Changing an antibody Fv against a nucleoid-associated protein

The target, a nucleoid-associated protein from a Gracilibacteria bacterium (possibly one domain of it): MDLSQAGKLMKLQQDAMKIKKELENTIIEAEVGGLVISVNGEMKVEKVEFETLDLIPGLSQSQKEALEKAILESVNKGVKKSQELASEKMQGVMGQMGLNIPGMS

The starting Fv, numbered sequentially along each chain: VH: QVQLVQSGGEVKKPGASVKVSCKASGYTKTPVIFSWVRQAPGQGLEWMGWIDRVIGAAKYAQKVQGRVSMTIDTHTSTANMELRSLRSDDTAVYYCAKLTDVVQENGYHYMIRVWGQGTTVTVSS VL: DVVMTQSPLSLPVTLGQPASISCRSSQSLVDSDGTNLLSWFQQRPGQSPRRLIYKASNRISGVPDRFSGSGSGTDFTLKISRVEAEDVGVYYCMQYLQTSLTFGGGTKVEIK

Folding the sequences together gives this model.
């Protein structure tokens, strides 16, 4: 790799890190049936909120909050393991191509 | 608890422009979809438009089309609305609002969930 | 754009008595899944609006159960079963079936 190609690779890594930070700083909200989920651009759930009791009749406020936390944590744990699997498979492919991308996963 | 914190009130002359900003307080992150709604003194709520940063699109109410620009600055986590060629009937409280995508099988439906505190813009000669 | 028409424009009410606010749309607000994409907002004096009801009849958590929404298609109603002093303010309906959001003209609830 010559010096010009090394400079281009360094720029790509800086741009990728900037994009990753931008994605982490972005919040996307979606609503279905009175359940609102806030997800960042890195596929991490930041908040789960039942805005109505229609789906969860009879729950106390504390039970509602415990359920919201459990959903948030369960989804994030599953997504994180999925991302780790994808990263591990991608690392194998990129190693075969001679590429290693730091911060992937 | 999410709050939308808006810039301070302004007094403008007819023909000038105004820029109102809106930042999500209590978030460390930038929301994707913002809307602006105004309310003239003693009048009802009037939707002005929205901007969606993910699909890269904005839609403006016909009454302000051509005079309004909406942007989201991700570096400062701030939504901005600029209204140009101000007229006396643009005197109003301007609210920012955070929209949530109401996920349905058909089409886009944007629901207002959170309102800012409002910014008073007075246009007088 | 969908035109939203509210009545009455002013609604003086005695404490403890019911109040009923009408909202009519120029076209059906029924989505393909049968839900009505209509919200109700309350604006207390000097405050920003807050959401009371979504999808015509679903009360937001924390909103008192004296508030109820009903209706379908083009005709919707917000009811307050027993008006309290804190219910003074202006009430707005809003359709979100179309991405061009439109509000009703508002109904001012006052204690007489």
């Amino acid at each position: 790799m010559d010096l010009s190609q090394a400079g281009k690779l360094m720029k790509l890594q800086q741009d990728a890190m900037k994009i990753k930070k931008e994605l982490e700083n972005t919040i996307i909200e979606a609503e279905v049936g009175g359940l609102v989920i806030s997800v960042n651009g890195e596929m991490k759930v930041e908040k789960v909120e039942f805005e109505t009791l229609d789906l969860i009749p009879g729950l106390s406020q504390s039970q509602k909050e415990a359920l919201e936390k459990a959903i948030l944590e369960s989804v994030n744990k599953g997504v994180k393991k999925s991302q780790e699997l994808a990263s591990e498979k991608m690392q194998g492919v990129m190693g075969q191509m001679g590429l290693n991308i730091p911060g992937m996963s | 608890q999410v709050q939308l914190v808006q810039s301070g009130g302004e007094v403008k002359k007819p023909g000038a422009s105004v820029k109102v900003s809106c930042k999500a307080s209590g978030y460390t992150k930038t929301p994707v979809i913002f809307s602006w709604v105004r309310q003239a003194p003693g009048q009802g709520l009037e939707w002005m438009g929205w901007i969606d940063r993910v699909i890269g699109a904005a839609k403006y109410a016909q009454k302000v089309q051509g005079r309004v620009s909406m942007t989201i600055d991700t570096h400062t986590s701030t939504a901005n609305m600029e209204l140009r060629s101000l007229r006396s009937d643009d005197t109003a409280v301007y609210y920012c609002a955070k929209l949530t995508d109401v996920v349905q099988e058909n089409g886009y439906h944007y629901m207002i969930r959170v309102w800012g505190q409002g910014t008073t813009v007075t246009v007088s000669s | 754009d969908v035109v939203m028409t509210q009545s009455p424009l002013s609604l003086p009410v005695t404490l403890g008595q019911p109040a009923s606010i009408s909202c009519r749309s120029s076209q059906s607000l029924v989505d393909s899944d049968g839900t009505n994409l209509l919200s109700w907002f309350q604006q207390r004096p000097g405050q920003s609006p807050r959401r009371l009801i979504y999808k015509a009849s679903n009360r937001i958590s924390g909103v008192p159960d004296r508030f109820s929404g009903s209706g379908s298609g083009t005709d919707f109603t917000l009811k307050i079963s027993r008006v309290e002093a804190e219910d003074v303010g202006v009430y707005y309906c809003m359709q979100y079936l179309q991405t061009s959001l439109t509000f009703g003209g508002g109904t001012k609830v006052e204690i007489k």

Every structure and effect on binding described here was computed rather than measured.

The first variant put valine in place of VH Thr100, which hydrogen-bonded to target Glu29 and packed against Glu29, Ala30 and Glu31, and alanine in place of VL Ser61, whose backbone paired with target Glu51. The changes were predicted to be harmless but no improvement, so the starting design remained the parent. Valine kept the packing without the hydrogen bond, suggesting that shape mattered more than the hydroxyl. Alanine kept the backbone bond and touched target Leu53.

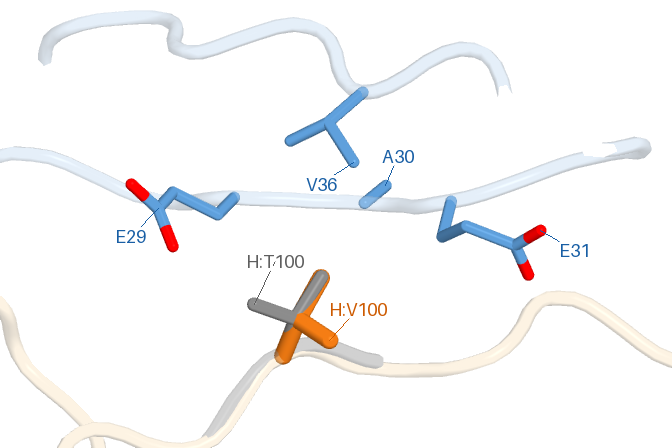
Valine (orange) in place of VH Thr100 (gray), with target Glu29, Ala30, Glu31 and Val36 (blue). In every panel, a dashed line is a polar contact in that particular model; the text counts only contacts that most of the models share.

Next came serine in place of VH Thr100 and threonine in place of VH Val103, which lay against target Ala30 and Val32 and paired with the Glu31 backbone. This variant was predicted to bind more weakly. Serine kept only the hydrogen bond and threonine made no lasting contact, so lost nonpolar packing was a likely cause.

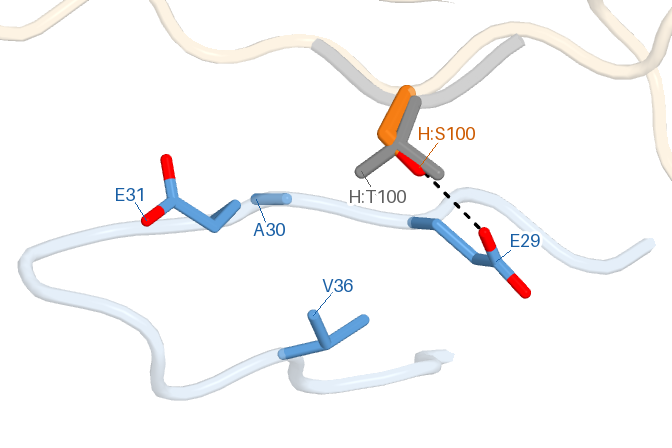
Serine in place of VH Thr100, with target Glu29, Ala30, Glu31 and Val36.

Phenylalanine in place of VH Thr30 was paired with leucine in place of VL Arg59. The old residues used their backbones to bond to target Asn25 and Ile27, and to Thr52, respectively. Predicted binding was about the same. Those bonds survived, presumably because they needed no particular side chain.

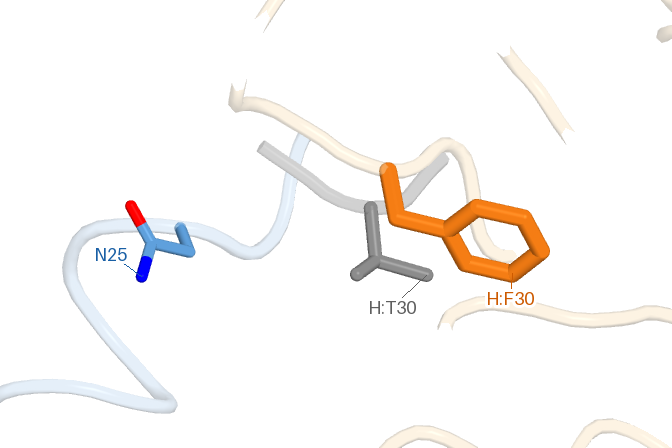
Phenylalanine in place of VH Thr30, with target Asn25.

Another variant had methionine in place of VH Pro31, which grazed target Ile27, and alanine in place of VH Arg53, which formed a salt bridge with target Glu22. The pair was predicted to be harmless. Methionine only brushed Ile27 and Glu29, and the vanished salt bridge had apparently contributed little.

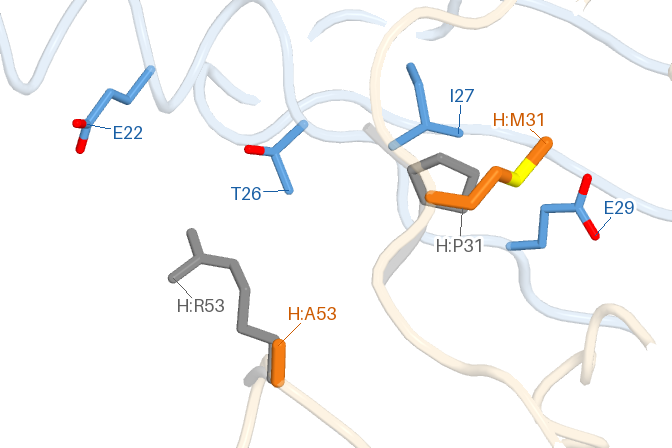
Methionine in place of VH Pro31 and alanine in place of VH Arg53, with target Glu22, Ile27 and Glu29.

Valine in place of VH Thr100 returned, now with tyrosine in place of VH Asp101, whose backbone paired with target Glu29 and Glu31. Predicted to bind more tightly, this variant became the parent. Tyrosine kept the pairing, packed against target Ile28 and Ala30, and removed a negative charge near an acidic strand. The earlier neutral result with valine pointed toward tyrosine, although neither was tested alone.

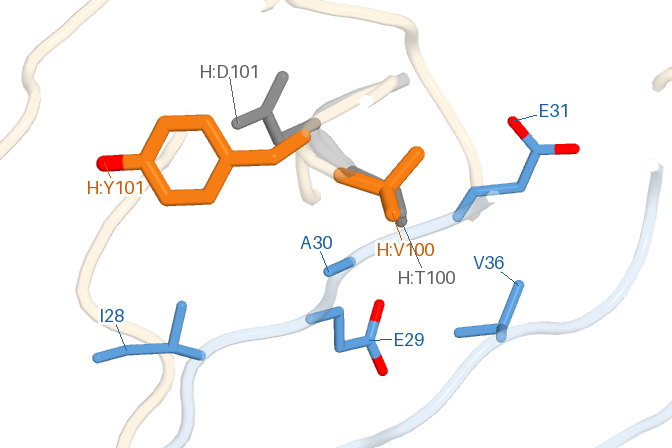
Valine in place of VH Thr100 and tyrosine in place of VH Asp101, with target Ile28 through Glu31.

Further along CDR-H3 came alanine in place of VH Val102, isoleucine in place of VH Val103 and asparagine in place of VH Gln104. Val102 had grazed target Glu31, Val103 had contacted Ala30 and the Glu31 backbone, and Gln104 had no steady partner. The set was predicted to be helpful and was carried forward. VH Met111 regained a contact with Glu31, but the changed positions touched the same residues as before, leaving the gain largely unexplained.

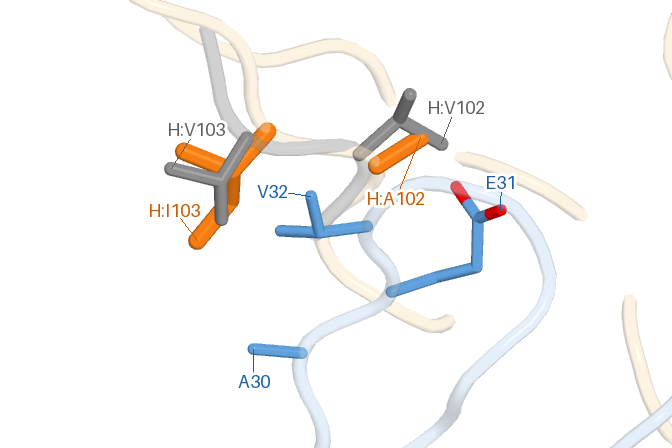
Alanine in place of VH Val102 and isoleucine in place of VH Val103, with target Ala30, Glu31 and Val32.

Methionine in place of VH Val100, which covered target Glu29 through Glu31, came with histidine in place of VH Tyr101, which lay on Ile28. The variant was predicted to bind much more weakly. Methionine reached target Val36 but left Ala30, while histidine lost Ile28 and the backbone bond to Glu31. The loop probably no longer lay snugly along the strand.

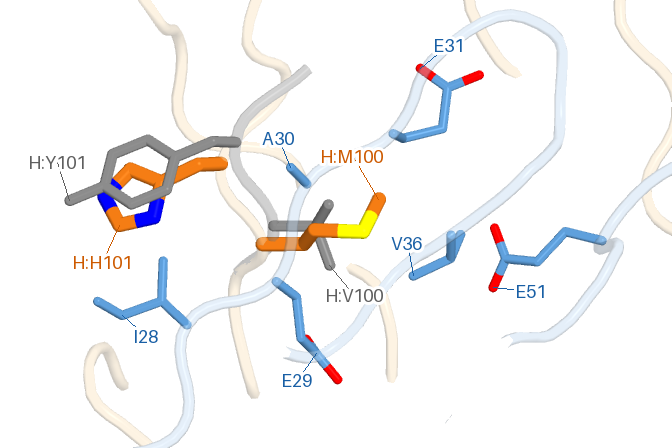
Methionine in place of VH Val100 and histidine in place of VH Tyr101, with target Ile28 through Glu31 and Val36.

The next variant combined aspartate in place of VH Thr30, tyrosine in place of VH Lys98 and threonine in place of VH Ile103. The old residues supplied, in order, backbone bonds to target Asn25 and Ile27, a salt bridge with Glu29, and packing on Ala30. The combination was predicted to be harmful. Aspartate kept the backbone bonds, tyrosine traded the salt bridge for a hydrogen bond, and threonine left Ala30. Either loss, or the added negative charge, could have been responsible.

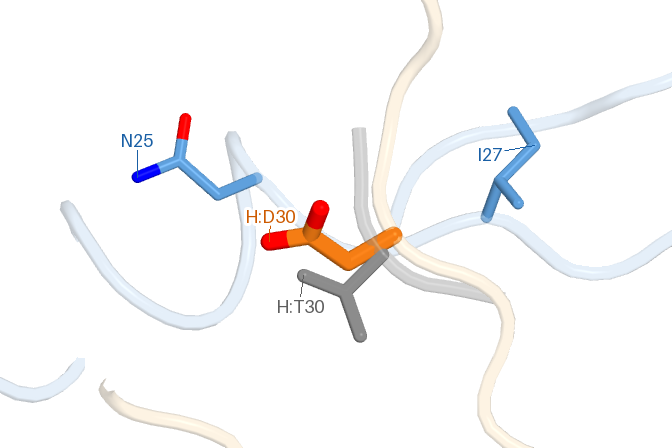
Aspartate in place of VH Thr30, with target Asn25 and Ile27.

Alanine in place of VH Arg53, the partner of target Glu22, was retried with glutamine in place of VH Met111 and glycine in place of VH Arg113. Met111 had rested on target Glu31, and Arg113 had formed salt bridges with Glu29, Glu49 and Glu51. This variant was predicted to bind more weakly. Glutamine hydrogen-bonded to Glu31, but alanine and glycine had no steady contacts. Since alanine had been tolerated before, leaving the glutamate cluster without its arginine was the likelier cost.

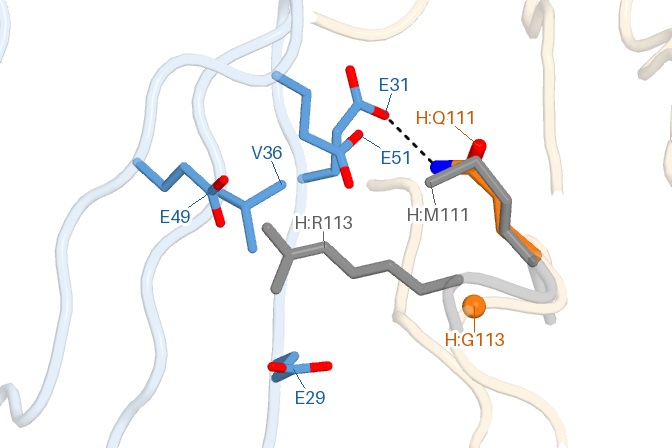
Glutamine in place of VH Met111 and glycine in place of VH Arg113, with target Glu29, Glu31, Glu49 and Glu51.

Arginine in place of VH Val100, on target Glu29 through Glu31, accompanied aspartate in place of VL Asn58, which skimmed target Asp54. Together they were predicted to be harmful. Arginine gained a salt bridge with target Glu51 but, like methionine, left Ala30, and VH Arg113 came off target Val36. Crowding may have combined with repulsion between the new aspartate and Asp54.

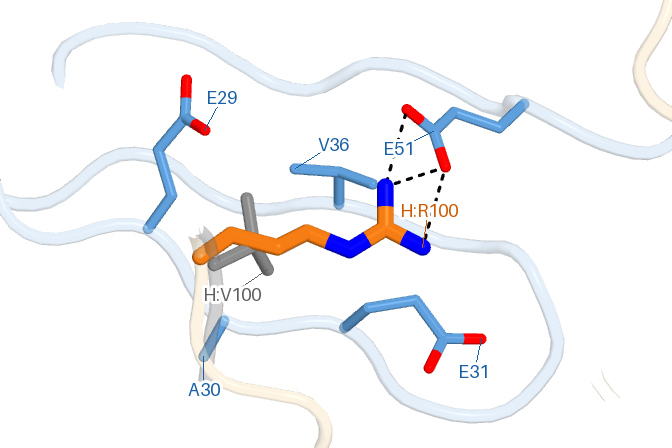
Arginine in place of VH Val100, with target Glu29, Ala30, Glu31, Val36 and Glu51.

Then came histidine in place of VH Lys29, tyrosine in place of VH Arg113 and lysine in place of VL Asn58. Lys29 had lain along target Glu24, Asn25 and Ile27 and formed a salt bridge with Glu46, Arg113 had held the glutamate cluster, and Asn58 had skimmed Asp54. The variant was predicted to bind far more weakly. It could not be placed reliably on the target, so losing both sets of salt bridges was only a plausible explanation.

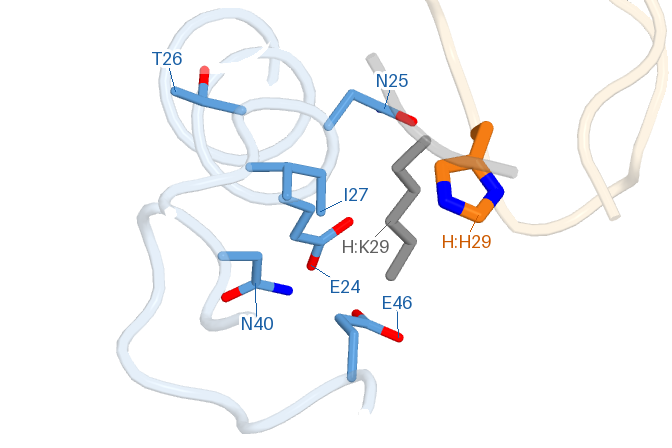
Histidine in place of VH Lys29, with target Glu24, Asn25, Ile27 and Glu46.

Valine in place of both VH Ala102, which grazed target Glu31, and VH Ile103, which touched Ala30, restored the starting residues there. The reversal was predicted to be harmful. Position 103 left Ala30, and VH Met111 left Glu31. Because VH Asn104 remained, the earlier gain probably involved one or both of the reversed positions.

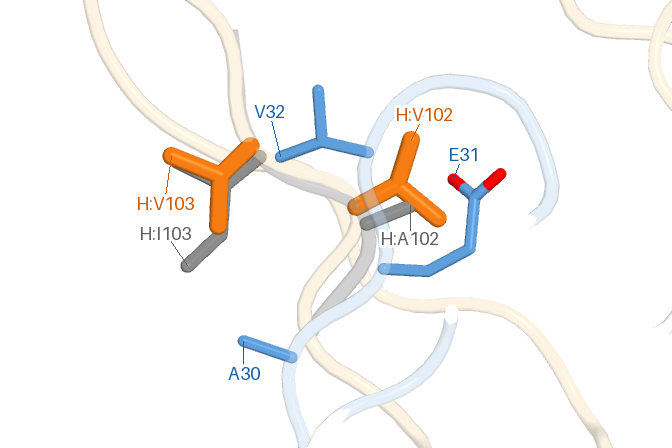
Valine in place of VH Ala102 and VH Ile103, with target Ala30, Glu31 and Val32.

In CDR-H1, asparagine in place of VH Thr28, which had no steady contact, joined phenylalanine in place of VH Pro31, which grazed target Ile27. This variant was predicted to bind more tightly and became the parent. Asparagine merely brushed target Asn25, while phenylalanine packed on Ile27 and Glu29. The broad ring may have covered surface that methionine had barely reached, though the two changes were not separated.

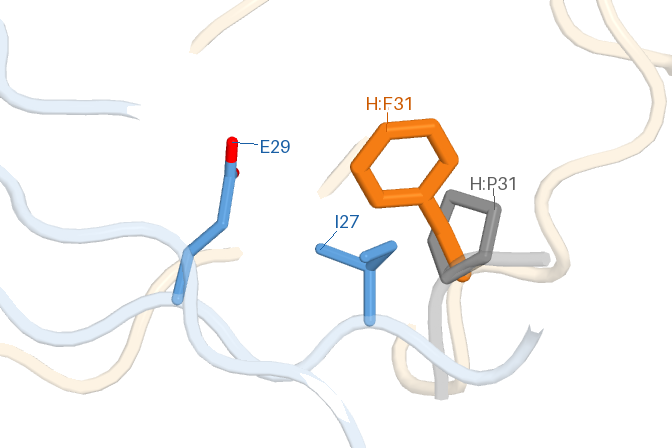
Phenylalanine in place of VH Pro31, with target Ile27 and Glu29.

Proline in place of VH Val32, which rested on target Thr26, was tried with aspartate in place of VH Gly56, which had no steady partner. The prediction was essentially unchanged, and the parent stayed. Proline still touched Thr26, and aspartate made no lasting contact, so little seemed to have been gained or lost.

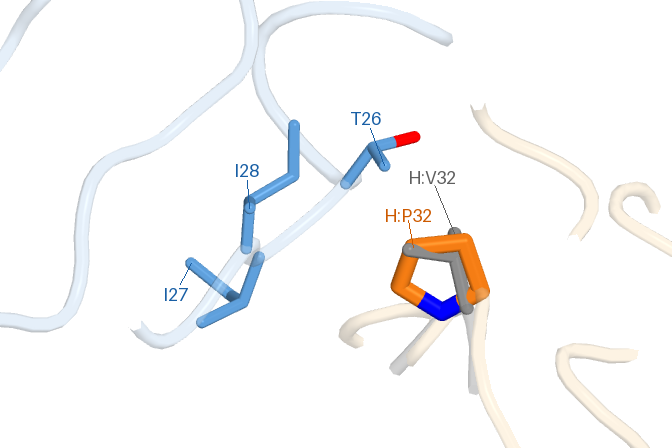
Proline in place of VH Val32, with target Thr26, Ile27 and Ile28.

Threonine in place of VH Val100, on target Glu29 through Glu31, came with proline in place of VH Ala102, which grazed Glu31. These changes were predicted to be very harmful. Threonine kept the packing and regained its hydrogen bond to Glu29, and proline still grazed Glu31, so the contacts offered no explanation. Proline may have strained the loop between residues that paired with the target backbone.

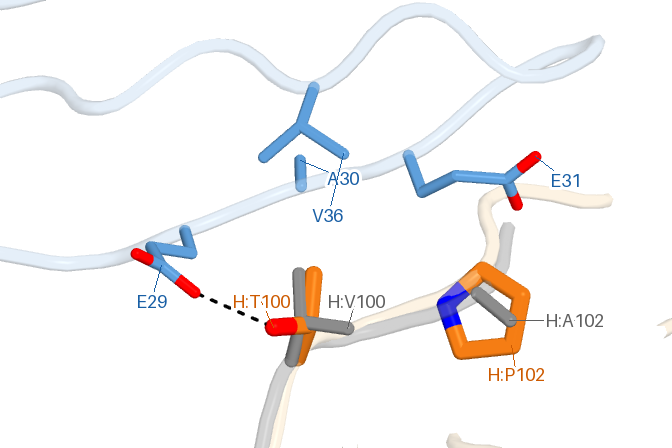
Threonine in place of VH Val100 and proline in place of VH Ala102, with target Glu29, Ala30 and Glu31.

Another variant carried tyrosine in place of VH Met111, methionine in place of VL Tyr54 and lysine in place of VL Ser61. The old residues had contacted target Glu31, Gly34 and Thr52, and the Glu51 backbone, respectively. The set was predicted to be harmless, without displacing the parent. Tyrosine lost Glu31, but methionine packed on Glu31 and Thr52, perhaps compensating. Lysine kept the backbone bond despite approaching the like charge of target Lys64.

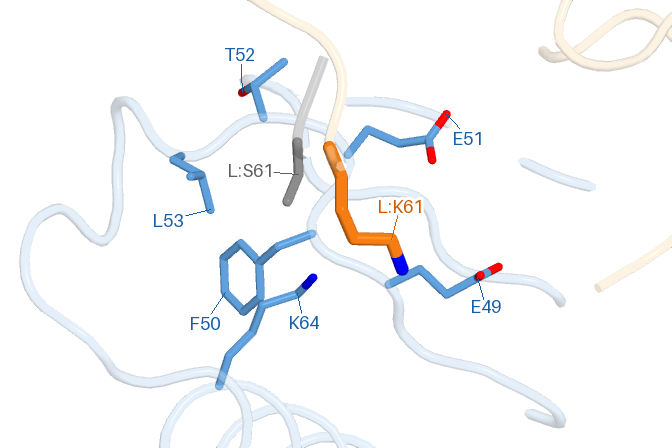
Lysine in place of VL Ser61, with target Glu51, Leu53 and Lys64.

Glutamine in place of VH Arg113, at the glutamate cluster, was combined with arginine in place of VL Ile60, which grazed target Glu51. This variant was predicted to bind about as tightly as the parent, which was retained. Glutamine hydrogen-bonded to Glu51, and the new arginine formed a salt bridge with it. The positive charge supplied by VL may have made up for the one removed from VH.

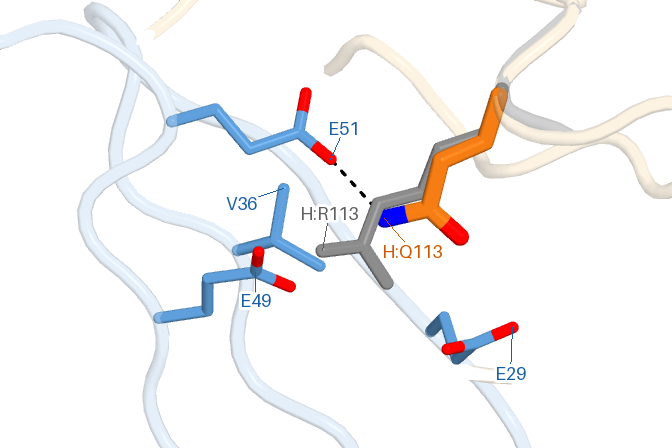
Glutamine in place of VH Arg113, with target Glu29, Val36, Glu49 and Glu51.

The best design carried VH Asn28, Phe31, Val100, Tyr101, Ala102, Ile103 and Asn104, with VL unchanged. It was predicted to bind much more tightly than the start, with moderate confidence in the modelled interface.

Its sequence: VH: QVQLVQSGGEVKKPGASVKVSCKASGYNKTFVIFSWVRQAPGQGLEWMGWIDRVIGAAKYAQKVQGRVSMTIDTHTSTANMELRSLRSDDTAVYYCAKLVYAINENGYHYMIRVWGQGTTVTVSS VL: DVVMTQSPLSLPVTLGQPASISCRSSQSLVDSDGTNLLSWFQQRPGQSPRRLIYKASNRISGVPDRFSGSGSGTDFTLKISRVEAEDVGVYYCMQYLQTSLTFGGGTKVEIK

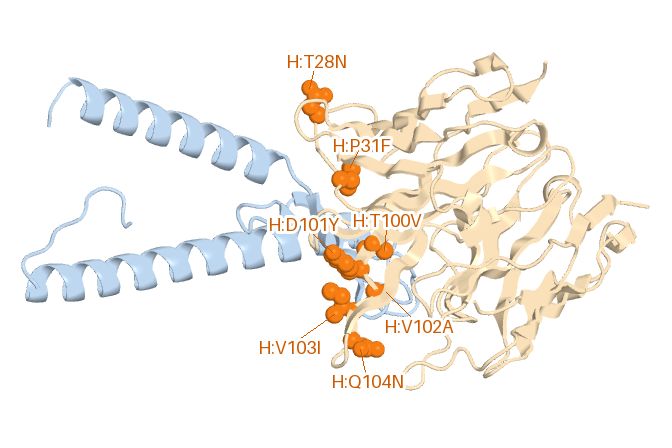
The final complex, with the target pale blue, the Fv pale orange and the changed side chains as orange spheres.

The predictions favored a binder that paired its backbone with the target from Asn25 to Glu31, through VH positions 30, 101 and 103, and covered that stretch with nonpolar side chains. The preferred combination had aromatic rings at VH 31 and 101, compact valine at 100, alanine at 102 and isoleucine at 103. Around it, the predictions favored positive charge facing the target's glutamates: VH Lys29 at Glu46, VH Lys98 at Glu29, and VH Arg113 at Glu29, Glu49 and Glu51, or possibly VL Arg60 instead. The best design also kept VL Arg51 at Glu51 and VL Lys55 at Glu31, neither of which was tested.

Although every change was tested in company, the predictions argued against serine or long side chains at VH 100, histidine at 101, proline at 102, threonine at 103, an acid near target Asp54, and removing the central positive charges without replacement.